# Editing a minibinder against sirohydrochlorin cobaltochelatase

The target was sirohydrochlorin cobaltochelatase from a Nitrospinota bacterium.

Target sequence: MSGLEKQLEFLDETPEDQVKTAVLLIGHGSRAQNANDALFRVVDHFQKAWPHRILKAAFLEISYPSIPEGIDLCVGEGSERIIVIPYFLFRGNHVAVDLPVFIKEGRRKYPDIDVILGPHLGFHPKMIEIVDERIQQVLDTLKYEENALP

Starting binder sequence: GMSLQDQKELLEDMMIIDQADMADQREEIEKLAASGKDPGELAEMQEDLEMMEQGYAMLQAAYQAVVARIAAQ

Computed backbone of the complex, before any changes:
Amino acid sequence: MSGLEKQLEFLDETPEDQVKTAVLLIGHGSRAQNANDALFRVVDHFQKAWPHRILKAAFLEISYPSIPEGIDLCVGEGSERIIVIPYFLFRGNHVAVDLPVFIKEGRRKYPDIDVILGPHLGFHPKMIEIVDERIQQVLDTLKYEENALP
Amino acid sequence: GMSLQDQKELLEDMMIIDQADMADQREEIEKLAASGKDPGELAEMQEDLEMMEQGYAMLQAAYQAVVARIAAQ
């Protein structure tokens, strides 16, 4: 972050987000338990980077916790906002139908909680441009946002 | 920040998840194809698998880059 950092200090009129926010990372769910366990380890890796953020995993199918159960867990931690991030990259019913239904049901169950479907976390063609150091920069950006605000 | 070793481990876990997701998708494609039902859904699932394979290839490239950086230390 070169001269942009200095300009951001001048433009730092954007109020920090005071809303207690959870991130709910959604895996597909697999009969291969090692894959389900790997999702929890992915959450653990992100938790190391953001030790004060509420981070949970949930599964679309088969495995505990389900998406409704994951939303319940986030609310139980005191979340006022839940950003639901699909780990997997699917087209069709999973993104267009299944996830919006779970989001709508979560909003109905918890009308005072913002339940928001975020962009999927899977690799995207643009990631070709940011291999190596840029993966680290993406992770550092999330850490910077947490540390930059009281 | 995340160390190179932490990045390597994160990428390994992501590859485990993606391999299982692709295997599950291939299985569902085989089942739907054998049923002879809903050729539109079949085509969509095949397109999704191609996207998953492209994403996995990029993940593998990132992993190899991190491994190479660790070896260069």

All structures and effects on binding described here are computed predictions, not experimental measurements.

1. The binder mutant D13E, A20Q, Q25K was evaluated for binding, and the prediction was strongly unfavorable. In the binder's first helix, D13 had formed a salt bridge with target R41 and a hydrogen bond with target H45, A20 had grazed target S30 and A35, and Q25 had lacked a steady partner. The mutant could not be placed reliably on the target, and no single edit could be blamed. The starting sequence remained the working design.

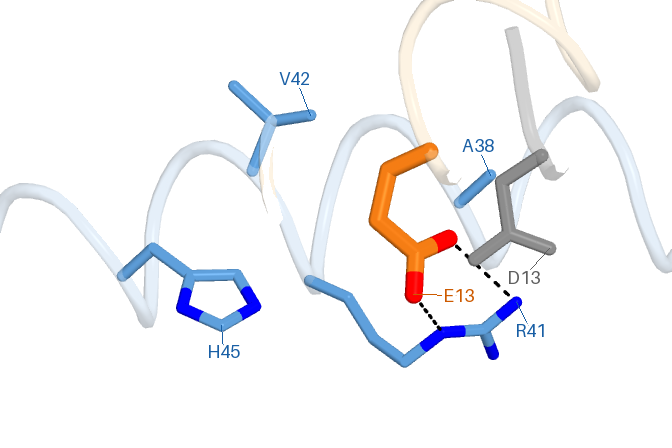
D13E is shown with target A38, R41, V42 and H45, with the old side chain gray, the new one orange and target residues blue. Only one of the repeated predictions is pictured each time, with dashes for its possible hydrogen bonds; the text follows the consensus of the predictions, so the two can differ.

2. Predicted binding after A20E alone was far worse than that of the working design. Alanine had just reached target S30 and A35, whereas glutamate left no dependable binding arrangement. A longer, charged side chain may have been hard to accommodate there.

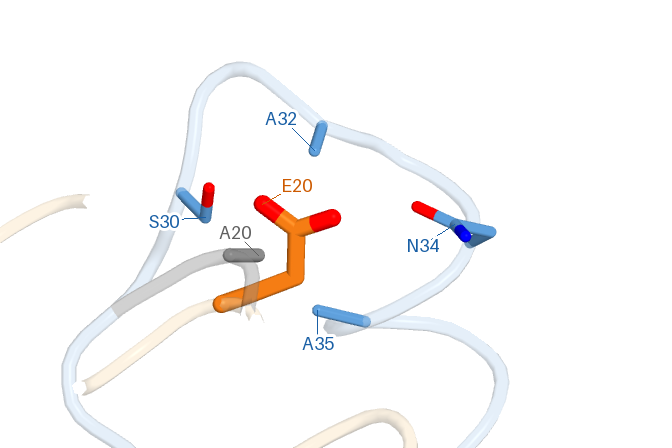
A20E is shown with target S30, A32, N34 and A35.

3. Modelling suggested that E44N, M52W and A61V together greatly hindered recognition of the target. In the binder's second helix, M52 had rested against target F90, E44 had brushed target G92 and N93, and A61 had made no lasting contact. The mutant's placement was uncertain. Crowding by tryptophan was plausible, but that edit was not tested alone.

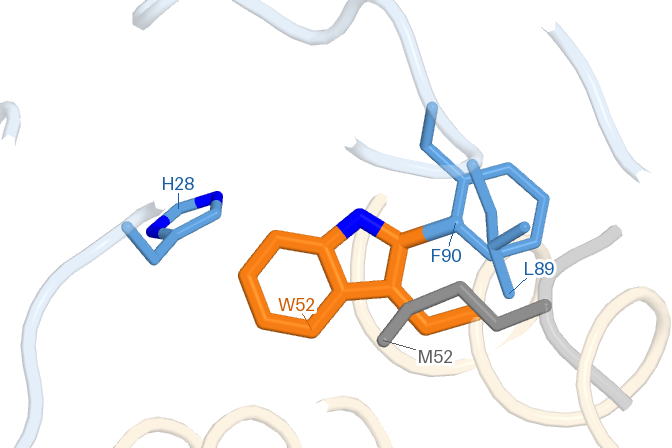
M52W is shown with target H28, L89 and F90.

4. The predicted effect of M51E was improved target engagement. Methionine had only skimmed target R91, while glutamate formed a salt bridge with it, and the binder shifted on the target. Pairing opposite charges at this target loop probably helped. This mutant became the working design.

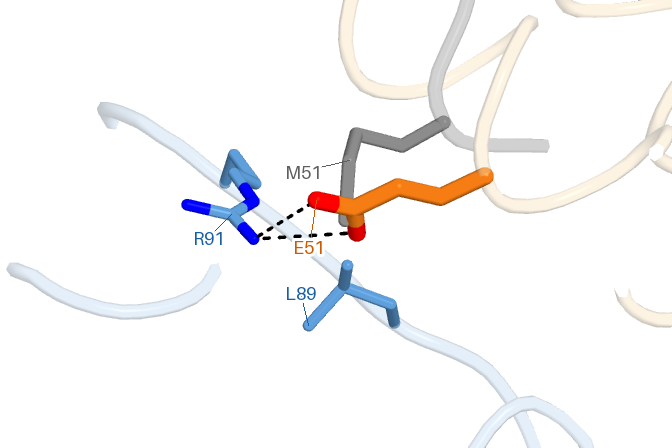
M51E is shown with target L89 and R91.

5. With G55K applied, binding was expected to stay about the same. Glycine had lightly touched target F123, whereas lysine lay against target L89. The binder shifted, and its D18 lost a hydrogen bond to target Y87, perhaps offsetting the new packing. The working design was unchanged.

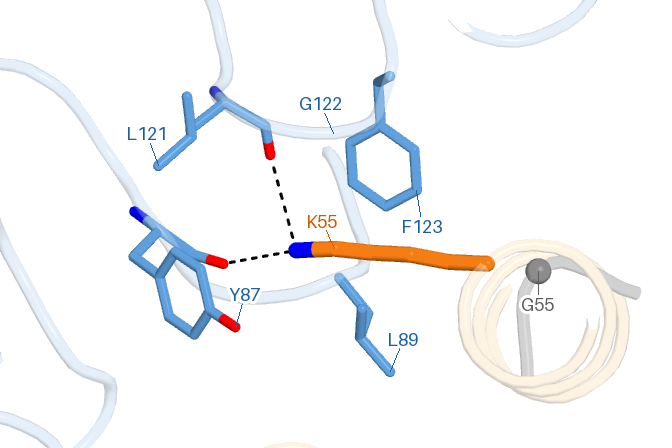
G55K is shown with target Y87, L89, L121, G122 and F123.

6. D6T, D13Q and M52A were evaluated together, and the prediction was strongly unfavorable. Binder position 6 stayed in marginal contact with target H45. Q13 hydrogen-bonded to target R41 but lacked aspartate's salt bridge and its bond to H45. Binder position 52, which met target F123 in the working design, now met L89 as the binder shifted. Losing either the charge or methionine's nonpolar bulk could have been costly.

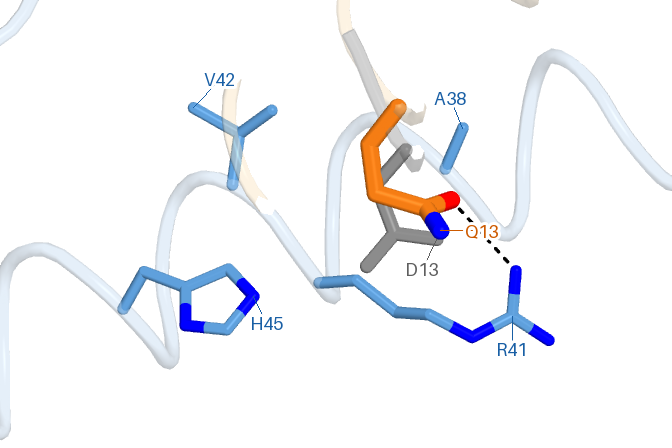
D13Q is shown with target A38, R41, V42 and H45.

7. Predicted binding after K31E was on par with that of the working design. Neither side chain made steady contact with the target, which probably explained why a charge reversal mattered so little. The edit was not kept.

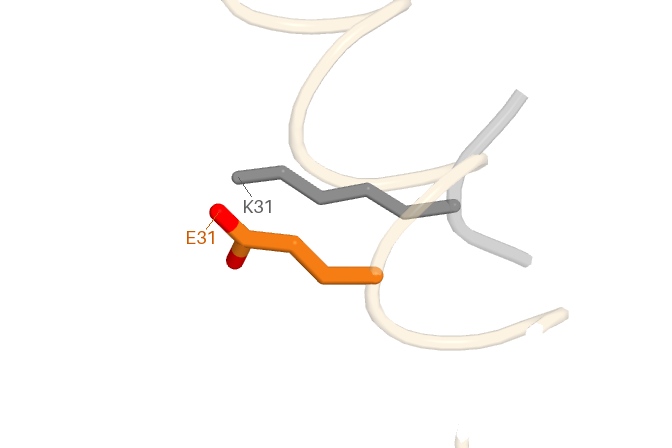
K31E is shown with no target residue near enough to draw.

8. Modelling suggested that I16K severely hindered recognition. Isoleucine had packed against N34, A35 and A38 on a target helix. Lysine gave up that packing and brought a positive charge near target R41, likely causing repulsion. Binder E44 gained a hydrogen bond to target N93, while binder D18 lost its bond to target Y87.

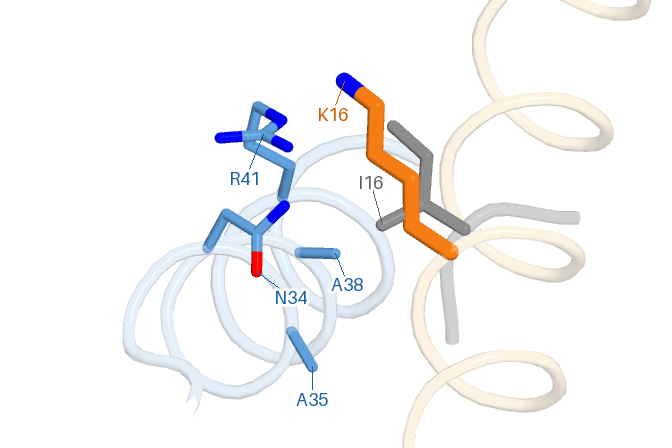
I16K is shown with target N34, A35, A38 and R41.

9. The computed effect of A68L on target engagement was neutral. Neither residue held a contact with the target, so the added nonpolar surface apparently went unused. Binder E51 picked up packing against target L89 without evident benefit, and the edit was dropped.

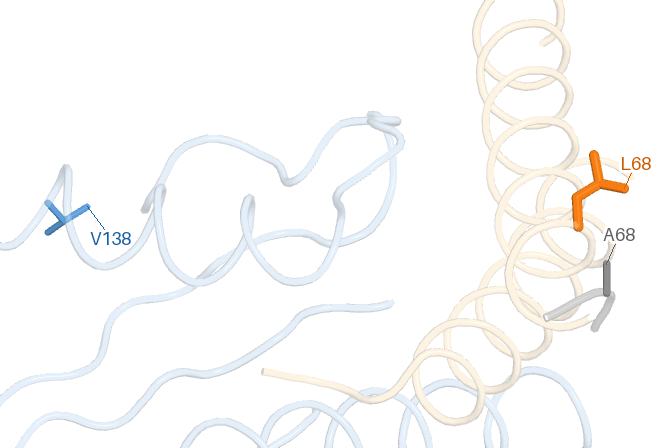
A68L is shown with target V138.

10. When Q7I, Q54E and G55K were applied, binding was expected to strengthen. Binder Q7 had lacked a steady partner, but I7 packed against target V131, a match of two nonpolar side chains. Binder position 54 still made no steady contact, K55 again met target L89, and M14 gained packing against target F123. Because G55K alone had been neutral, I7 was a plausible contributor, although its effect was not isolated. All three edits joined M51E in the working design.

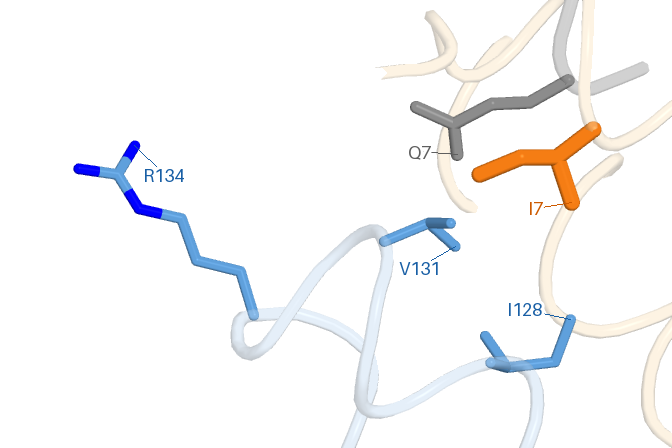
Q7I is shown with target I128, V131 and R134.

11. D13Q, E44N and A65L were evaluated together, and the prediction was strongly unfavorable. Binder Q13 still packed against target A38 and R41, but without the salt bridge or the hydrogen bond to target H45. Binder position 44 lost its slight contact with target N93, and position 65 exchanged target V138 for the charged D132, a poor partner for leucine. Elsewhere, binder E51 regained a salt bridge to target R91, and binder D18 left target L89. Both mutants carrying D13Q had fared badly, suggesting, without proving, that the charge mattered.

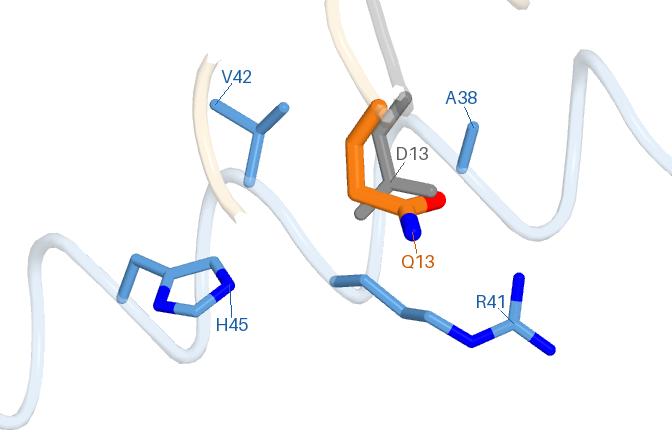
D13Q is shown with target A38, R41, V42 and H45.

12. Predicted binding after M52F was worse than that of the working design. Both side chains packed against target L89 and F90, so the local contacts did not explain the decline. Binder D6 gained a salt bridge to target K48 and binder Q25 reached target F90, but binder I7 and D18 lost their links to target V131 and Y87, respectively. The rigid ring may have disturbed the wider fit.

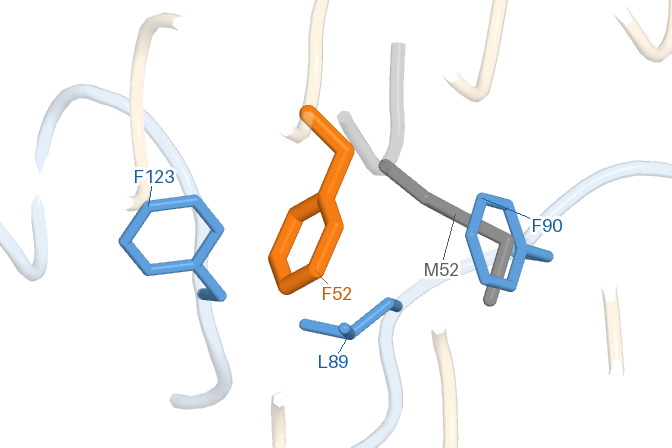
M52F is shown with target L89, F90 and F123.

13. Modelling suggested that M14F left recognition about the same. Phenylalanine kept methionine's contacts with target Y87 and F123 and added V42. However, binder I7 left target V131, binder A62 left target F123, and binder D13 lost its hydrogen bond to target H45. Gains and losses seemed to balance, and M14 was retained.

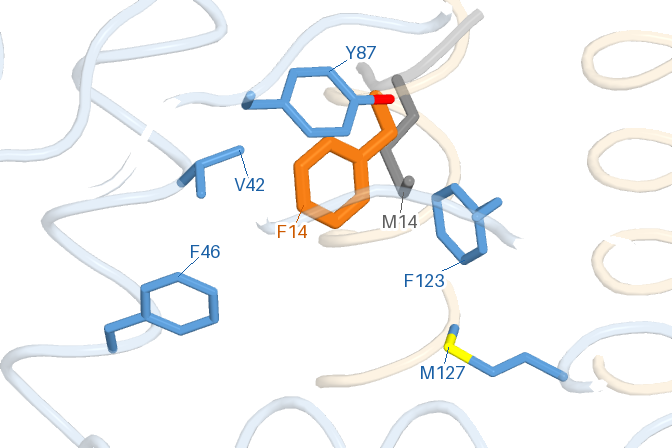
M14F is shown with target V42, F46, Y87, F123 and M127.

14. The predicted effect of K55W was reduced target engagement. Tryptophan kept lysine's contact with target L89 and also reached G122 and F123. Binder D18, however, lost both its hydrogen bond to target Y87 and its packing against L89. The large ring may have gained its contacts at the expense of that aspartate.

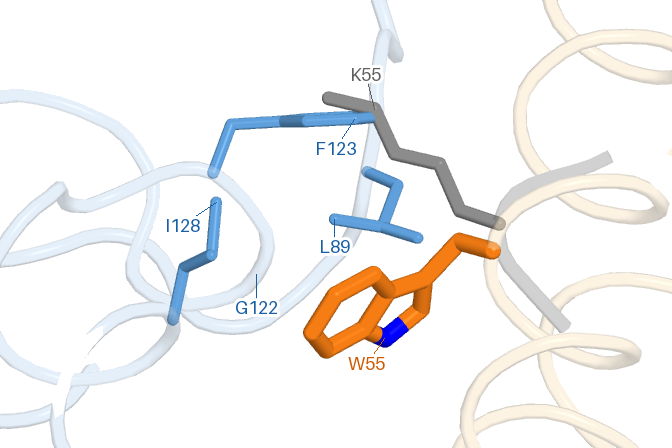
K55W is shown with target L89, G122, F123 and I128.

15. When L11F, A20L and R69Q were applied, binding was expected to weaken sharply. Binder L11 and A20 had made only glancing contacts, whereas F11 packed against target F123 and V131, and L20 against target A35. Binder M2 also reached target A49. Yet Q69 loosened arginine's contact with target I135, and binder D13, I16 and D18 lost packing against target A38, A35 and L89, respectively. Every mutant that enlarged A20 had fared badly, consistent with crowding, although the other edits could have contributed here.

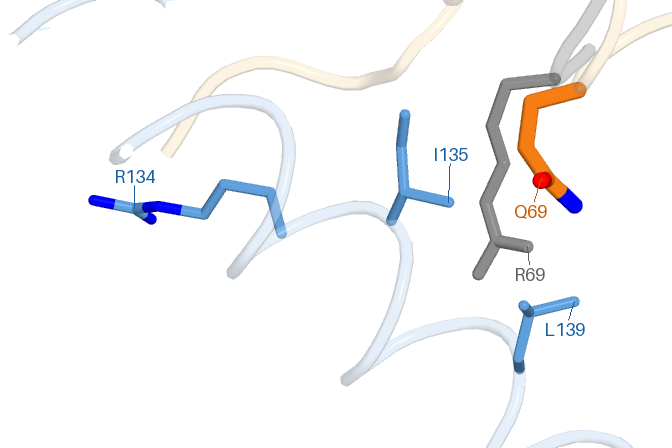
R69Q is shown with target R134, I135 and L139.

16. D21L was evaluated for binding, and the prediction was unfavorable. Aspartate had scarcely reached target H28, while leucine packed against H28 and F88. Binder M2 gained contact with target A49, and binder D6 a salt bridge to target K48. However, binder I7, I16 and D18 lost packing against target V131, A35 and L89, respectively, which apparently outweighed the gains.

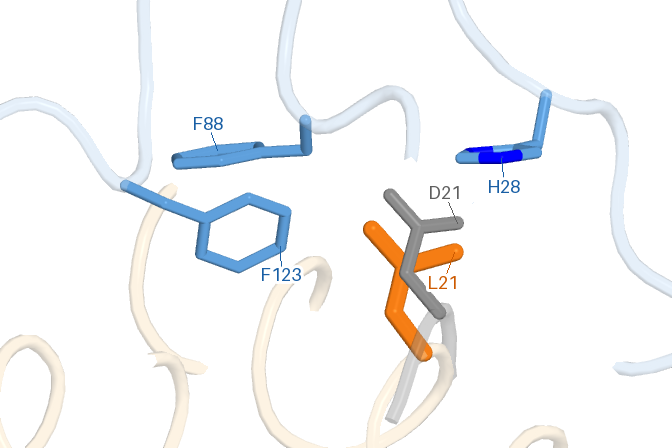
D21L is shown with target H28, F88 and F123.

The best design overall was mutant 10, carrying Q7I, M51E, Q54E and G55K. It was predicted to bind far better than the starting design, and its interface was modelled with confidence.

Final binder sequence: GMSLQDIKELLEDMMIIDQADMADQREEIEKLAASGKDPGELAEMQEDLEEMEEKYAMLQAAYQAVVARIAAQ

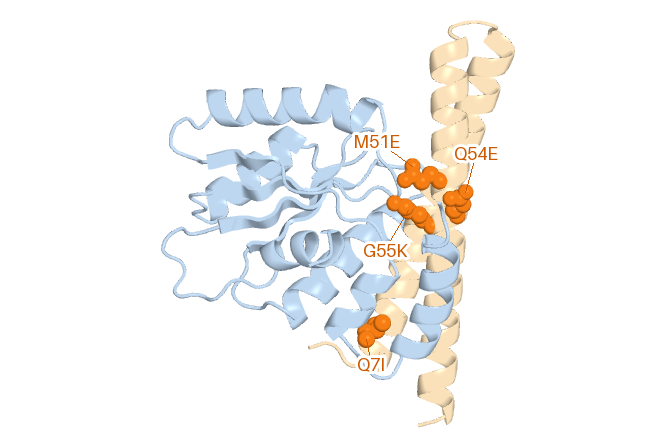
The final complex is shown with the target pale blue, the binder pale orange and the side chains that differ from the start as orange spheres.

On the binder's first helix, the predictions favored nonpolar side chains: I7 against target V131, L10 against V42, H45 and F46, M14 against Y87 and F123, I16 against N34, A35 and A38, and I17 against A38, L39 and Y87. Binder aspartates supplied the polar links, with D13 joining target R41 and H45, D18 joining target Y87, and D24 joining target S30. A small residue suited binder position 20.

On the second helix, the predictions favored flexible side chains, binder M52 and K55, against the target loop containing L89 and F90. Nonpolar binder M58, L59 and A62 surrounded target F123, while binder A65 met target V138, and binder V66 and R69 met target I135. Glutamate was preferred to methionine at binder position 51, although its salt bridge to target R91 was not a steady feature of the final complex.

The predictions argued against replacing binder D13, putting a positive charge at 16, enlarging 20, placing leucine at 21, or adding aromatic bulk at 52 or 55. Single edits at positions without target contact offered nothing, and extra local packing tended not to help when established contacts were lost elsewhere.